A minibinder against an Actinosynnema barstar domain protein

The surface that the starting binder covers is made of a loop near the target's N-terminus, a nearby helix and a stretch near its C-terminus. The target is a barstar (barnase inhibitor) domain-containing protein from Actinosynnema, possibly a single domain of it, and the binder is a helical minibinder of 76 residues.

Target sequence: MPLEPFDLTRRTSPWVVCAPREAPLVPAQLSRLREDGGVVRHVDSADLSDAAAAFASFTRLLDLPGPPDCWPALADALRHPHGDWPGETDLAVVLERAHLLRGAPHLPDLVDALCRAGRGAADAVALHFALLVDDGPATDLAPGGDVIGPYLLFG

Starting binder: SKEILLQMTDDVVVAIKYIIDKKGGSEEDKKKLKKIAASVKKMKKENKPDEKKLLEHREKLKPIYERAMKAWRAAQ

Modelled complex:
């Protein structure tokens, strides 16, 4: 059975999507996002090895105010203007090598915070997070979120 | 649902366009894709998915997608 569609260019769930890095749909939607004036940012999951690392890495890479020291604070910082993103254009954040997070104790909390950020921003902008995996299934990375793995385009 | 079929058809168009932009494609495939993309865009703007037309589009898109994906996989 195919999973539900996603669209990184619209203010709609799922806010967190997981896909194989080699599948073309996520990069295709990111390209369309940029064409429409949106912004794409990248984070390497190697830098997200525990909660403290996640807070520090997101703060450094996205120039978050605060900095956040808990998951609700991270969600709040992500959905409001940060760095050179004014909070008025659509944004997608790509988590590279997300298979490194598989089985991590903090993964459910991380995904929940990212979903909260996307949901909280949706009144104004599309804010999504794409978890790209090089290895293994994409469907088991977000047990508690609105995460959709790859779906079959035909059939 | 017709709404899901519309989204899944648009996703095929978006994927093929991306691949063709990166790897090239025949002028015939580009022309067909452009016509189908315009039809899908209109259905989305008007919120009026046409199931029969979408299924026809998907049949035409299938060989284009297969050619595009073959080129995409070979470059990986």
């Amino acid at each position: 059975m195919p999973l539900e569609p996603f669209d990184l260019t619209r203010r709609t769930s799922p806010w967190v999507v997981c896909a194989p890095r080699e599948a073309p749909l996520v990069p295709a939607q990111l390209s369309r996002l940029r064409e429409d004036g949106g912004v794409v940012r990248h984070v390497d999951s190697a830098d997200l090895s525990d909660a403290a690392a996640a807070f520090a890495s997101f703060t450094r890479l996205l120039d978050l105010p605060g900095p956040p020291d808990c998951w609700p604070a991270l969600a709040d910082a992500l959905r409001h203007p940060h760095g050179d993103w004014p909070g008025e254009t659509d944004l997608a954040v790509v988590l590279e090598r997300a298979h490194l997070l598989r089985g991590a104790p903090h993964l459910p909390d991380l995904v929940d915070a990212l979903c909260r950020a996307g949901r909280g921003a949706a009144d104004a902008v599309a804010l999504h997070f794409a978890l790209l995996v090089d290895d293994g299934p994409a469907t088991d990375l977000a047990p508690g979120g609105d995460v959709i793995g790859p779906y079959l385009l035909f059939g | 649902s017709k709404e899901i079929l519309l989204q899944m058809t648009d996703d095929v168009v978006v994927a093929i366009k991306y691949i063709i932009d990166k790897k090239g494609g025949s002028e015939e495939d580009k022309k067909k894709l452009k016509k189908i993309a315009a039809s899908v865009k209109k259905m989305k703007k008007e919120n009026k998915p046409d199931e029969k037309k979408l299924l026809e589009h998907r049949e035409k898109l299938k060989p284009i997608y297969e050619r595009a994906m073959k080129a995409w996989r070979a470059a990986q």

All structures here are predicted, and every verdict on binding is computed from them rather than measured. Each mutant is made from, and compared with, the parent sequence, meaning the best design so far.

Q: Does D10E+Y18F+R58F favour or disfavour binding to the target?

A: It is predicted to disfavour binding strongly. In the parent sequence, D10 on helix 1 grazes target R32, and Y18 lies against target P27, A28 and S31. R58 on helix 3 rests on target F154 and hydrogen-bonds to the backbone of target L153. The mutant cannot be placed reliably, and no single swap can be blamed.

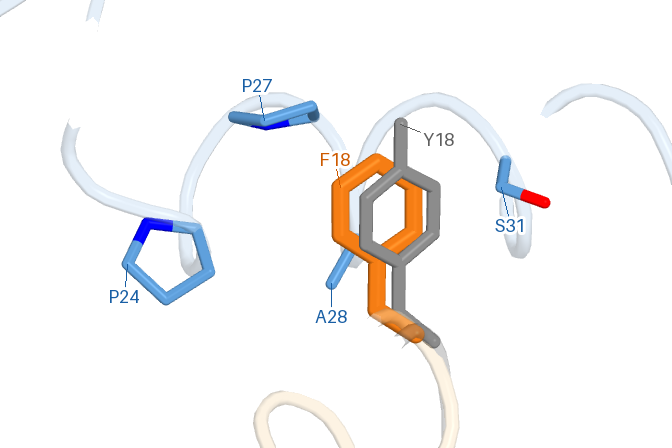
Y18F, laid onto the parent's pose near target P27, A28 and S31, with the old side chain gray, the new one orange and target residues blue. In every panel, a dashed line is a polar contact in that particular model; the text counts only contacts that most of the models share.

Q: Does D11N weaken or strengthen the association with the target?

A: It strengthens the predicted association greatly. D11, on helix 1, touches target L25 and Y151 and hydrogen-bonds to the latter. N11 keeps the L25 contact but bonds instead to target Q29 and the backbone of target F6, probably because an amide can donate hydrogen bonds as well as accept them. Binder M8 leaves target Y151, while target D7 gains a contact with binder Q7 and a salt bridge with binder K44, though the like charge of binder D10 comes close. This mutant becomes the parent sequence.

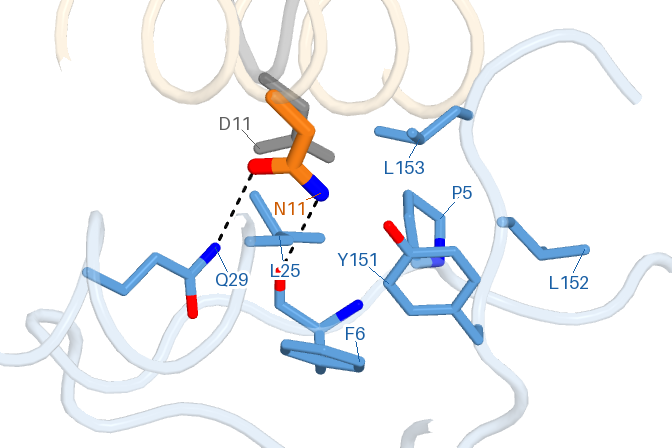
D11N with target F6, L25, Q29 and Y151.

Q: Does the Y18K mutant bind more tightly or more loosely than the parent sequence?

A: Far more loosely, by prediction. The ring of Y18 covers P27, A28 and S31 on the target helix, and with lysine no dependable binding arrangement emerges. A flexible, charged chain is probably a poor match for this uncharged patch.

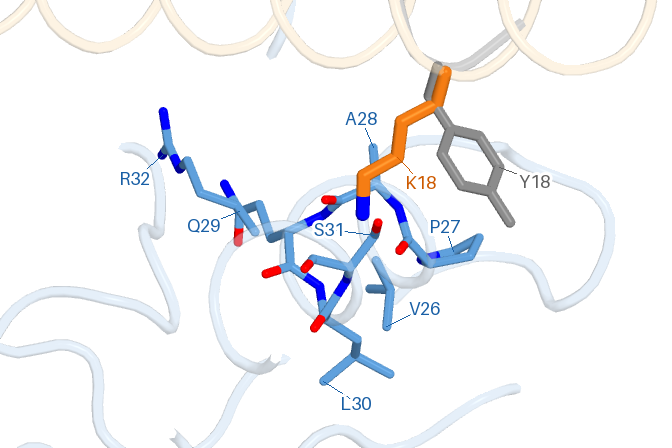
Y18K, laid onto the parent's pose beside target P27, A28 and S31.

Q: Is binding favoured or disfavoured by V12L?

A: It is heavily disfavoured in the model. V12, on helix 1, sits against target L153 and F154, whereas the mutant's placement is uncertain. Leucine is also hydrophobic, so its extra length or different branching may be the difficulty.

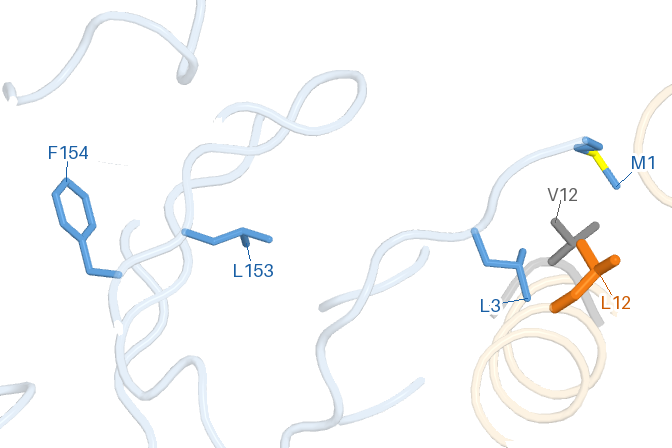
V12L with target M1, L3, L153 and F154.

Q: Does Q7N weaken or strengthen the association?

A: It weakens the computed association sharply. Q7, on helix 1, touches P5 and D7 of the target loop and hydrogen-bonds to that aspartate. Binder N7 retains only the proline contact, suggesting that an amide on a chain one carbon shorter cannot reach its partner.

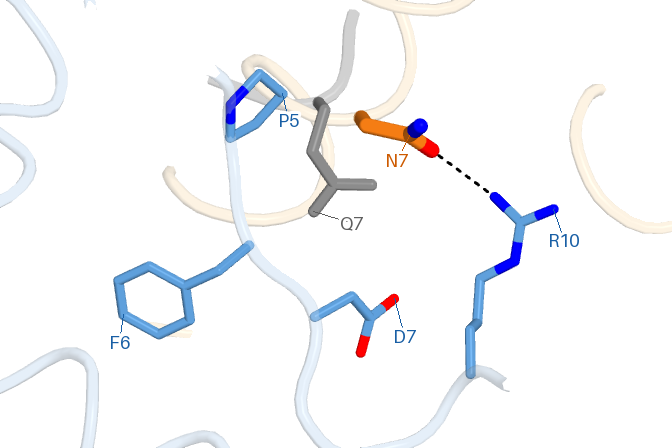
Q7N with target P5, F6, D7 and R10.

Q: Would L61G make binding tighter or looser?

A: Much looser binding is expected. L61, on helix 3, only brushes target F154, and glycine makes no lasting contact. The salt bridge from binder K44 to target D7 also disappears. Glycine may destabilise the helix or remove packing within the binder itself.

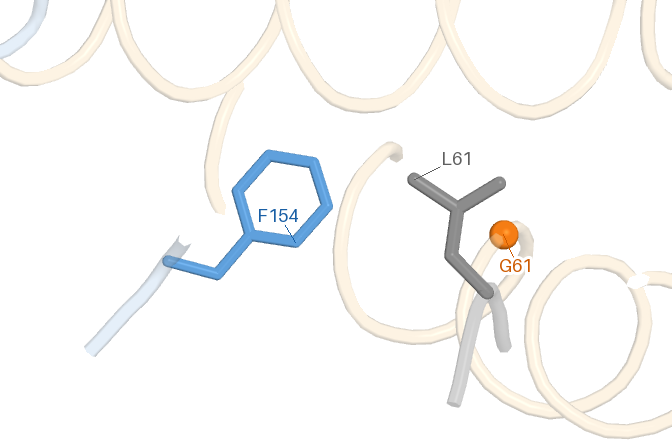
L61G with target F154.

Q: Does M69L favour or disfavour binding?

A: It strongly disfavours predicted binding. Both the old and the new side chain, on helix 3, rest on target P24, so the contacts do not explain the loss.

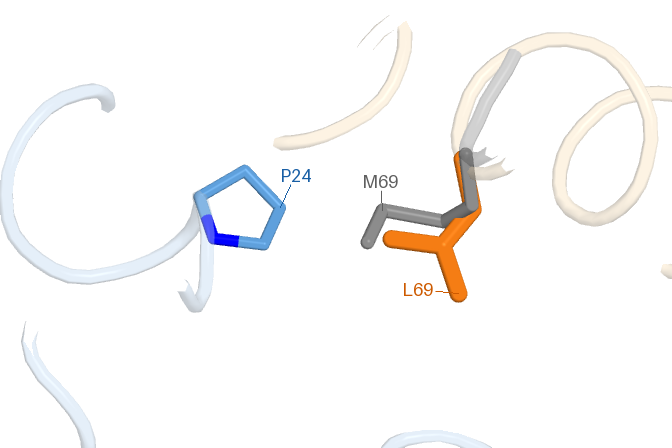
M69L with target P24.

Q: Is the association weakened or strengthened by Y18R?

A: It is predicted to be greatly weakened. Tyrosine lies over target P27, A28 and S31, but the arginine mutant has no trustworthy docked position. As with lysine, the likely cause is trading an aromatic ring for a long, charged chain.

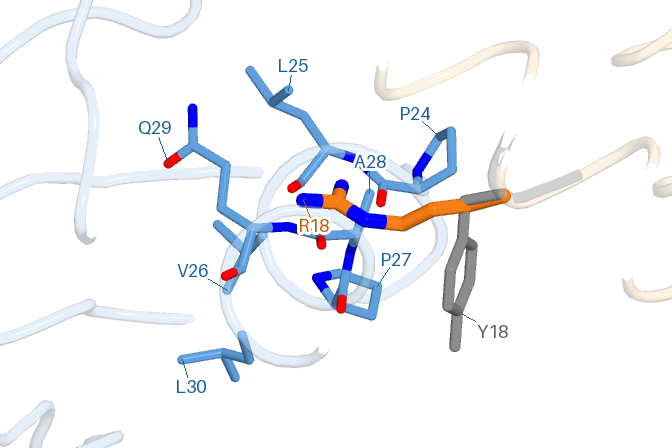
Y18R, laid onto the parent's pose near target P24, P27 and A28.

Q: Does I4D+K44R+K53L bind more tightly or more loosely than the parent sequence?

A: More tightly, according to the prediction. On helix 1, I4 leans on target P5, which D4 hardly reaches. On helix 2, R44 keeps the salt bridge to target D7 and sits near the like charge of target R10 as well as R32. Position 53, on helix 3, has no consistent target contact before or after.

The binder also shifts. Its V12 leaves target L153 and F154, and its R58 gives up the bond to target L153 and settles on target M1. Binder M8 meets target L3, and binder N11 adds a hydrogen bond to the backbone of target E4. Closer engagement of the N-terminal loop may explain the gain, though no one swap can be credited. All three are carried into the new parent sequence.

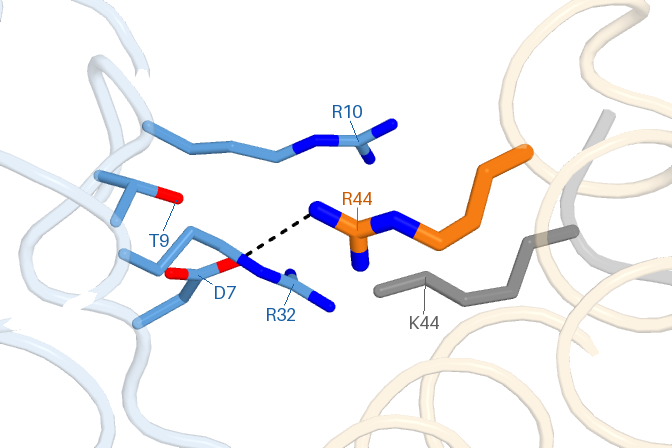
K44R with target D7, T9, R10 and R32.

Q: In this new parent sequence, does Q7N favour or disfavour binding?

A: It again strongly disfavours modelled binding. Binder N7 keeps target P5 but loses the contact and hydrogen bond with target D7. The binder moves, parting its M8 from target L3 and breaking both the N11 bond to target E4 and the R44 salt bridge to target D7. Glutamine's reach seems to help hold this whole region in register.

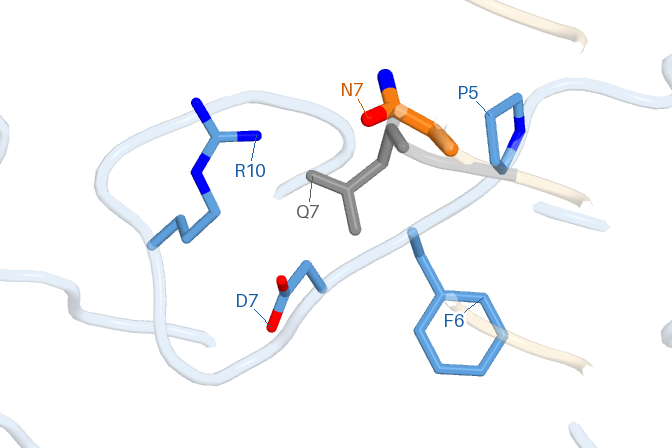
Q7N beside target P5, F6, D7 and R10.

Q: Does I19Q weaken or strengthen the association?

A: It weakens the predicted association by a wide margin. Either side chain at this helix 1 position touches target P24. A polar amide is plausibly a poorer partner for the proline ring than isoleucine's hydrocarbon.

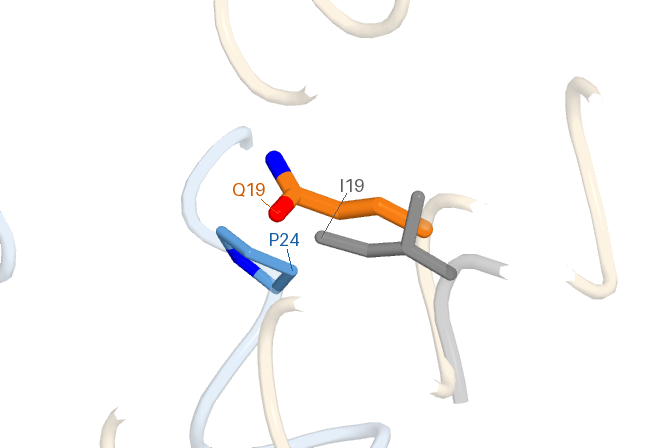
I19Q with target P24.

Q: Does the I19V mutant bind more tightly or more loosely?

A: Neither; it is expected to bind about as well. Valine preserves the contact with target P24, so a smaller branched hydrophobic residue appears sufficient. The parent sequence keeps I19.

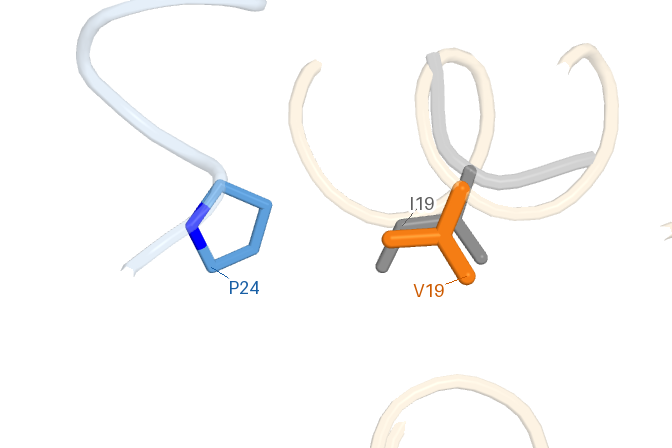
I19V with target P24.

Q: Does Y18F alone favour or disfavour binding?

A: It does neither in the prediction. Phenylalanine covers target P27, A28 and S31 as tyrosine does, which suggests that the ring matters and the hydroxyl adds little in this background. The parent sequence keeps Y18.

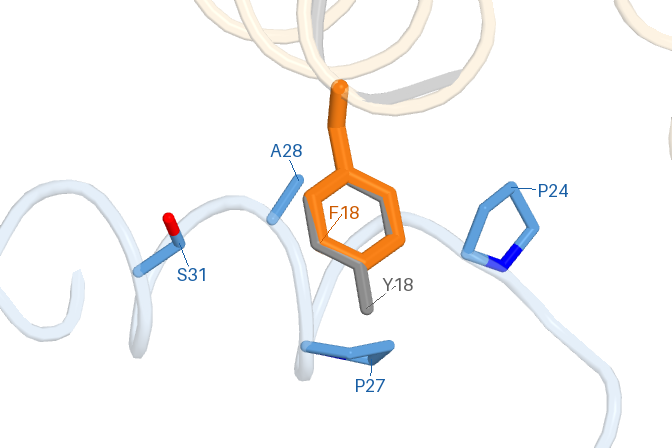
Y18F with target P24, P27, A28 and S31.

Q: Does D10N+Y65F+Q76A weaken or strengthen the association?

A: It is computed to weaken it severely. Binder D10 forms a salt bridge with target R32 despite lying near target D7, Y65 on helix 3 rests on target M1, and the binder's terminal Q76 skims target E22. The mutant has no reliable placement. Losing the salt bridge or the tyrosine hydroxyl could matter, but the effects cannot be separated.

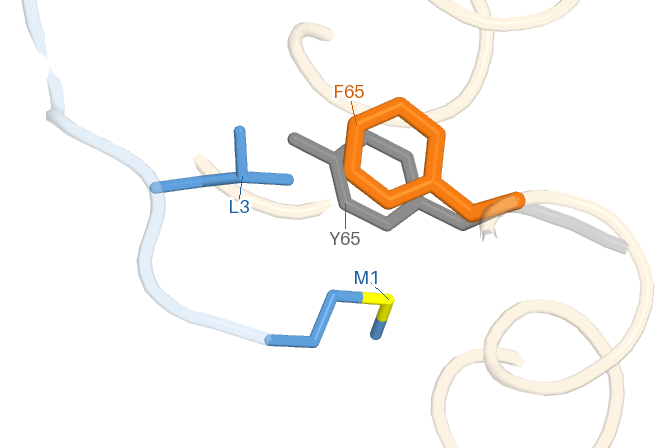
Y65F, laid onto the parent's pose near target M1 and L3.

Q: Would N11R make binding tighter or looser?

A: Far looser, in the model. N11 touches target L25 and hydrogen-bonds to target Q29 and the backbone of target E4 and F6. With arginine, no convincing complex is found, presumably because the long, charged chain cannot fit where the compact amide does.

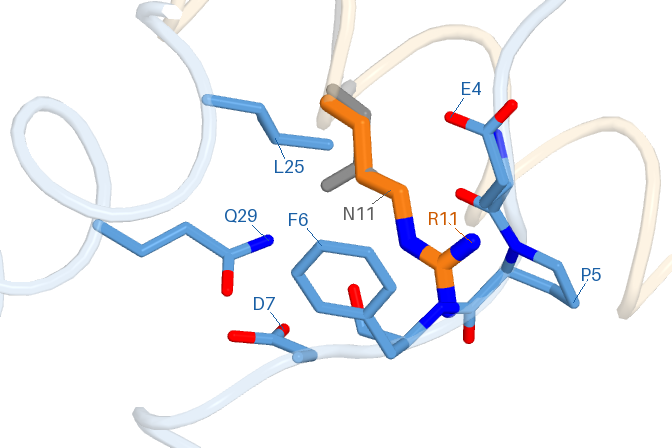
N11R, laid onto the parent's pose among target E4, F6, L25 and Q29.

Q: Does V12I+Y18D+M69K favour or disfavour binding?

A: It is predicted to disfavour binding heavily. In the parent sequence, V12 meets target M1, Y18 covers target P27, A28 and S31, and M69 meets target P24. The mutant's position on the target is unresolved. Two new charges facing largely nonpolar surface are a plausible cause, although no swap is isolated.

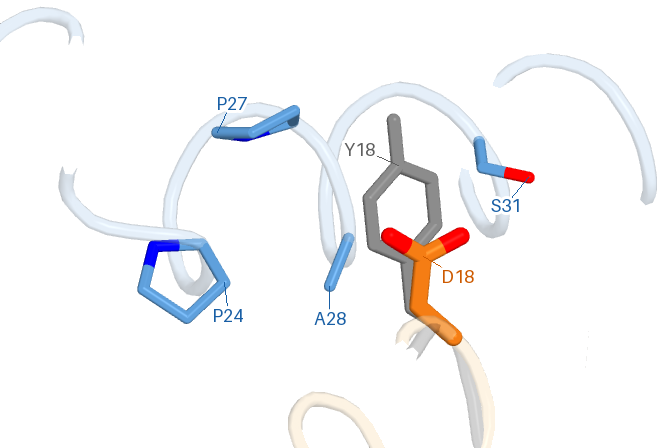
Y18D, laid onto the parent's pose near target P27, A28 and S31.

Q: Is the association weakened or strengthened by Y65H?

A: The modelled association is much weakened. Y65 lies against target M1, and the histidine mutant cannot be docked with confidence. The smaller, more polar ring may offer the methionine too little hydrophobic surface.

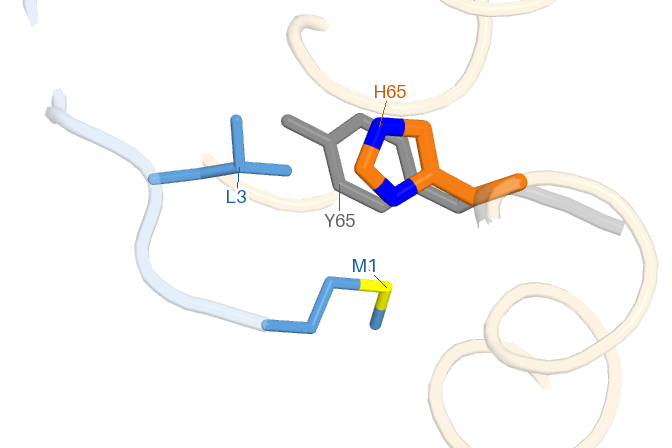
Y65H, laid onto the parent's pose near target M1 and L3.

Q: Does R44I+R58Q+M69L bind more tightly or more loosely than the parent sequence?

A: Far more loosely, by prediction. Binder R44 pairs with target D7, R58 touches target M1 and M69 touches target P24, while the mutant has no clear binding arrangement. Isoleucine cannot form the salt bridge, but M69L alone is costly in an earlier parent sequence, so the loss cannot be pinned on position 44.

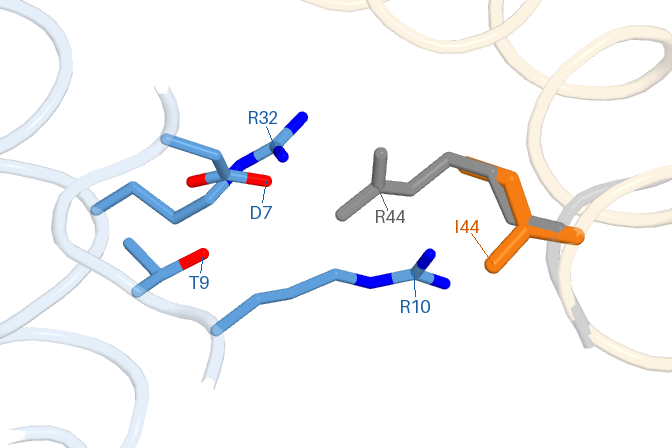
R44I, laid onto the parent's pose near target D7, R10 and R32.

The best design overall carries I4D+D11N+K44R+K53L. It has a confidently modelled interface and is predicted to bind far better than the start.

Final binder: SKEDLLQMTDNVVVAIKYIIDKKGGSEEDKKKLKKIAASVKKMRKENKPDEKLLLEHREKLKPIYERAMKAWRAAQ

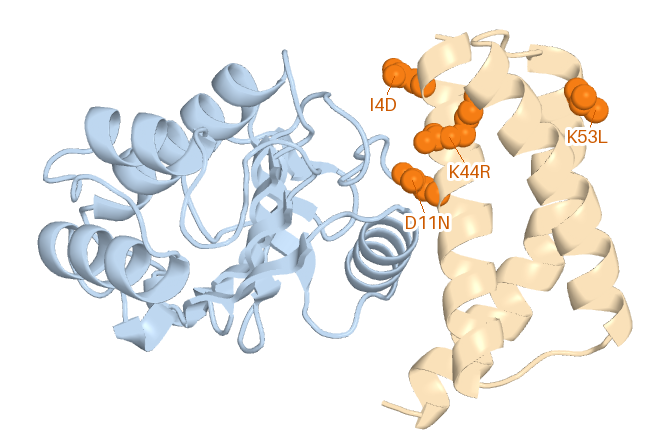
The whole final complex, with the target pale blue, the binder pale orange and the side chains that differ from the start as orange spheres.

Against this target, the predictions favour a binder that meets the N-terminal loop with polar groups of suitable length. Asparagine at binder position 11 links the loop's backbone to target Q29, and glutamine at position 7 reaches target D7. The best design also pairs binder R44 with target D7 and binder D10 with target R32, though neither binder position is tested alone.

Elsewhere the predictions favour nonpolar packing: an aromatic ring, tyrosine or phenylalanine, at binder position 18 over target P27, A28 and S31; isoleucine or valine at 19 and methionine at 69 against target P24; and valine at 12 and tyrosine at 65 beside target M1. They argue against charge at binder positions 11 and 18, a shorter amide at 7, glutamine at 19, histidine at 65 and glycine at 61, and even against seemingly mild swaps to leucine at 12 or 69.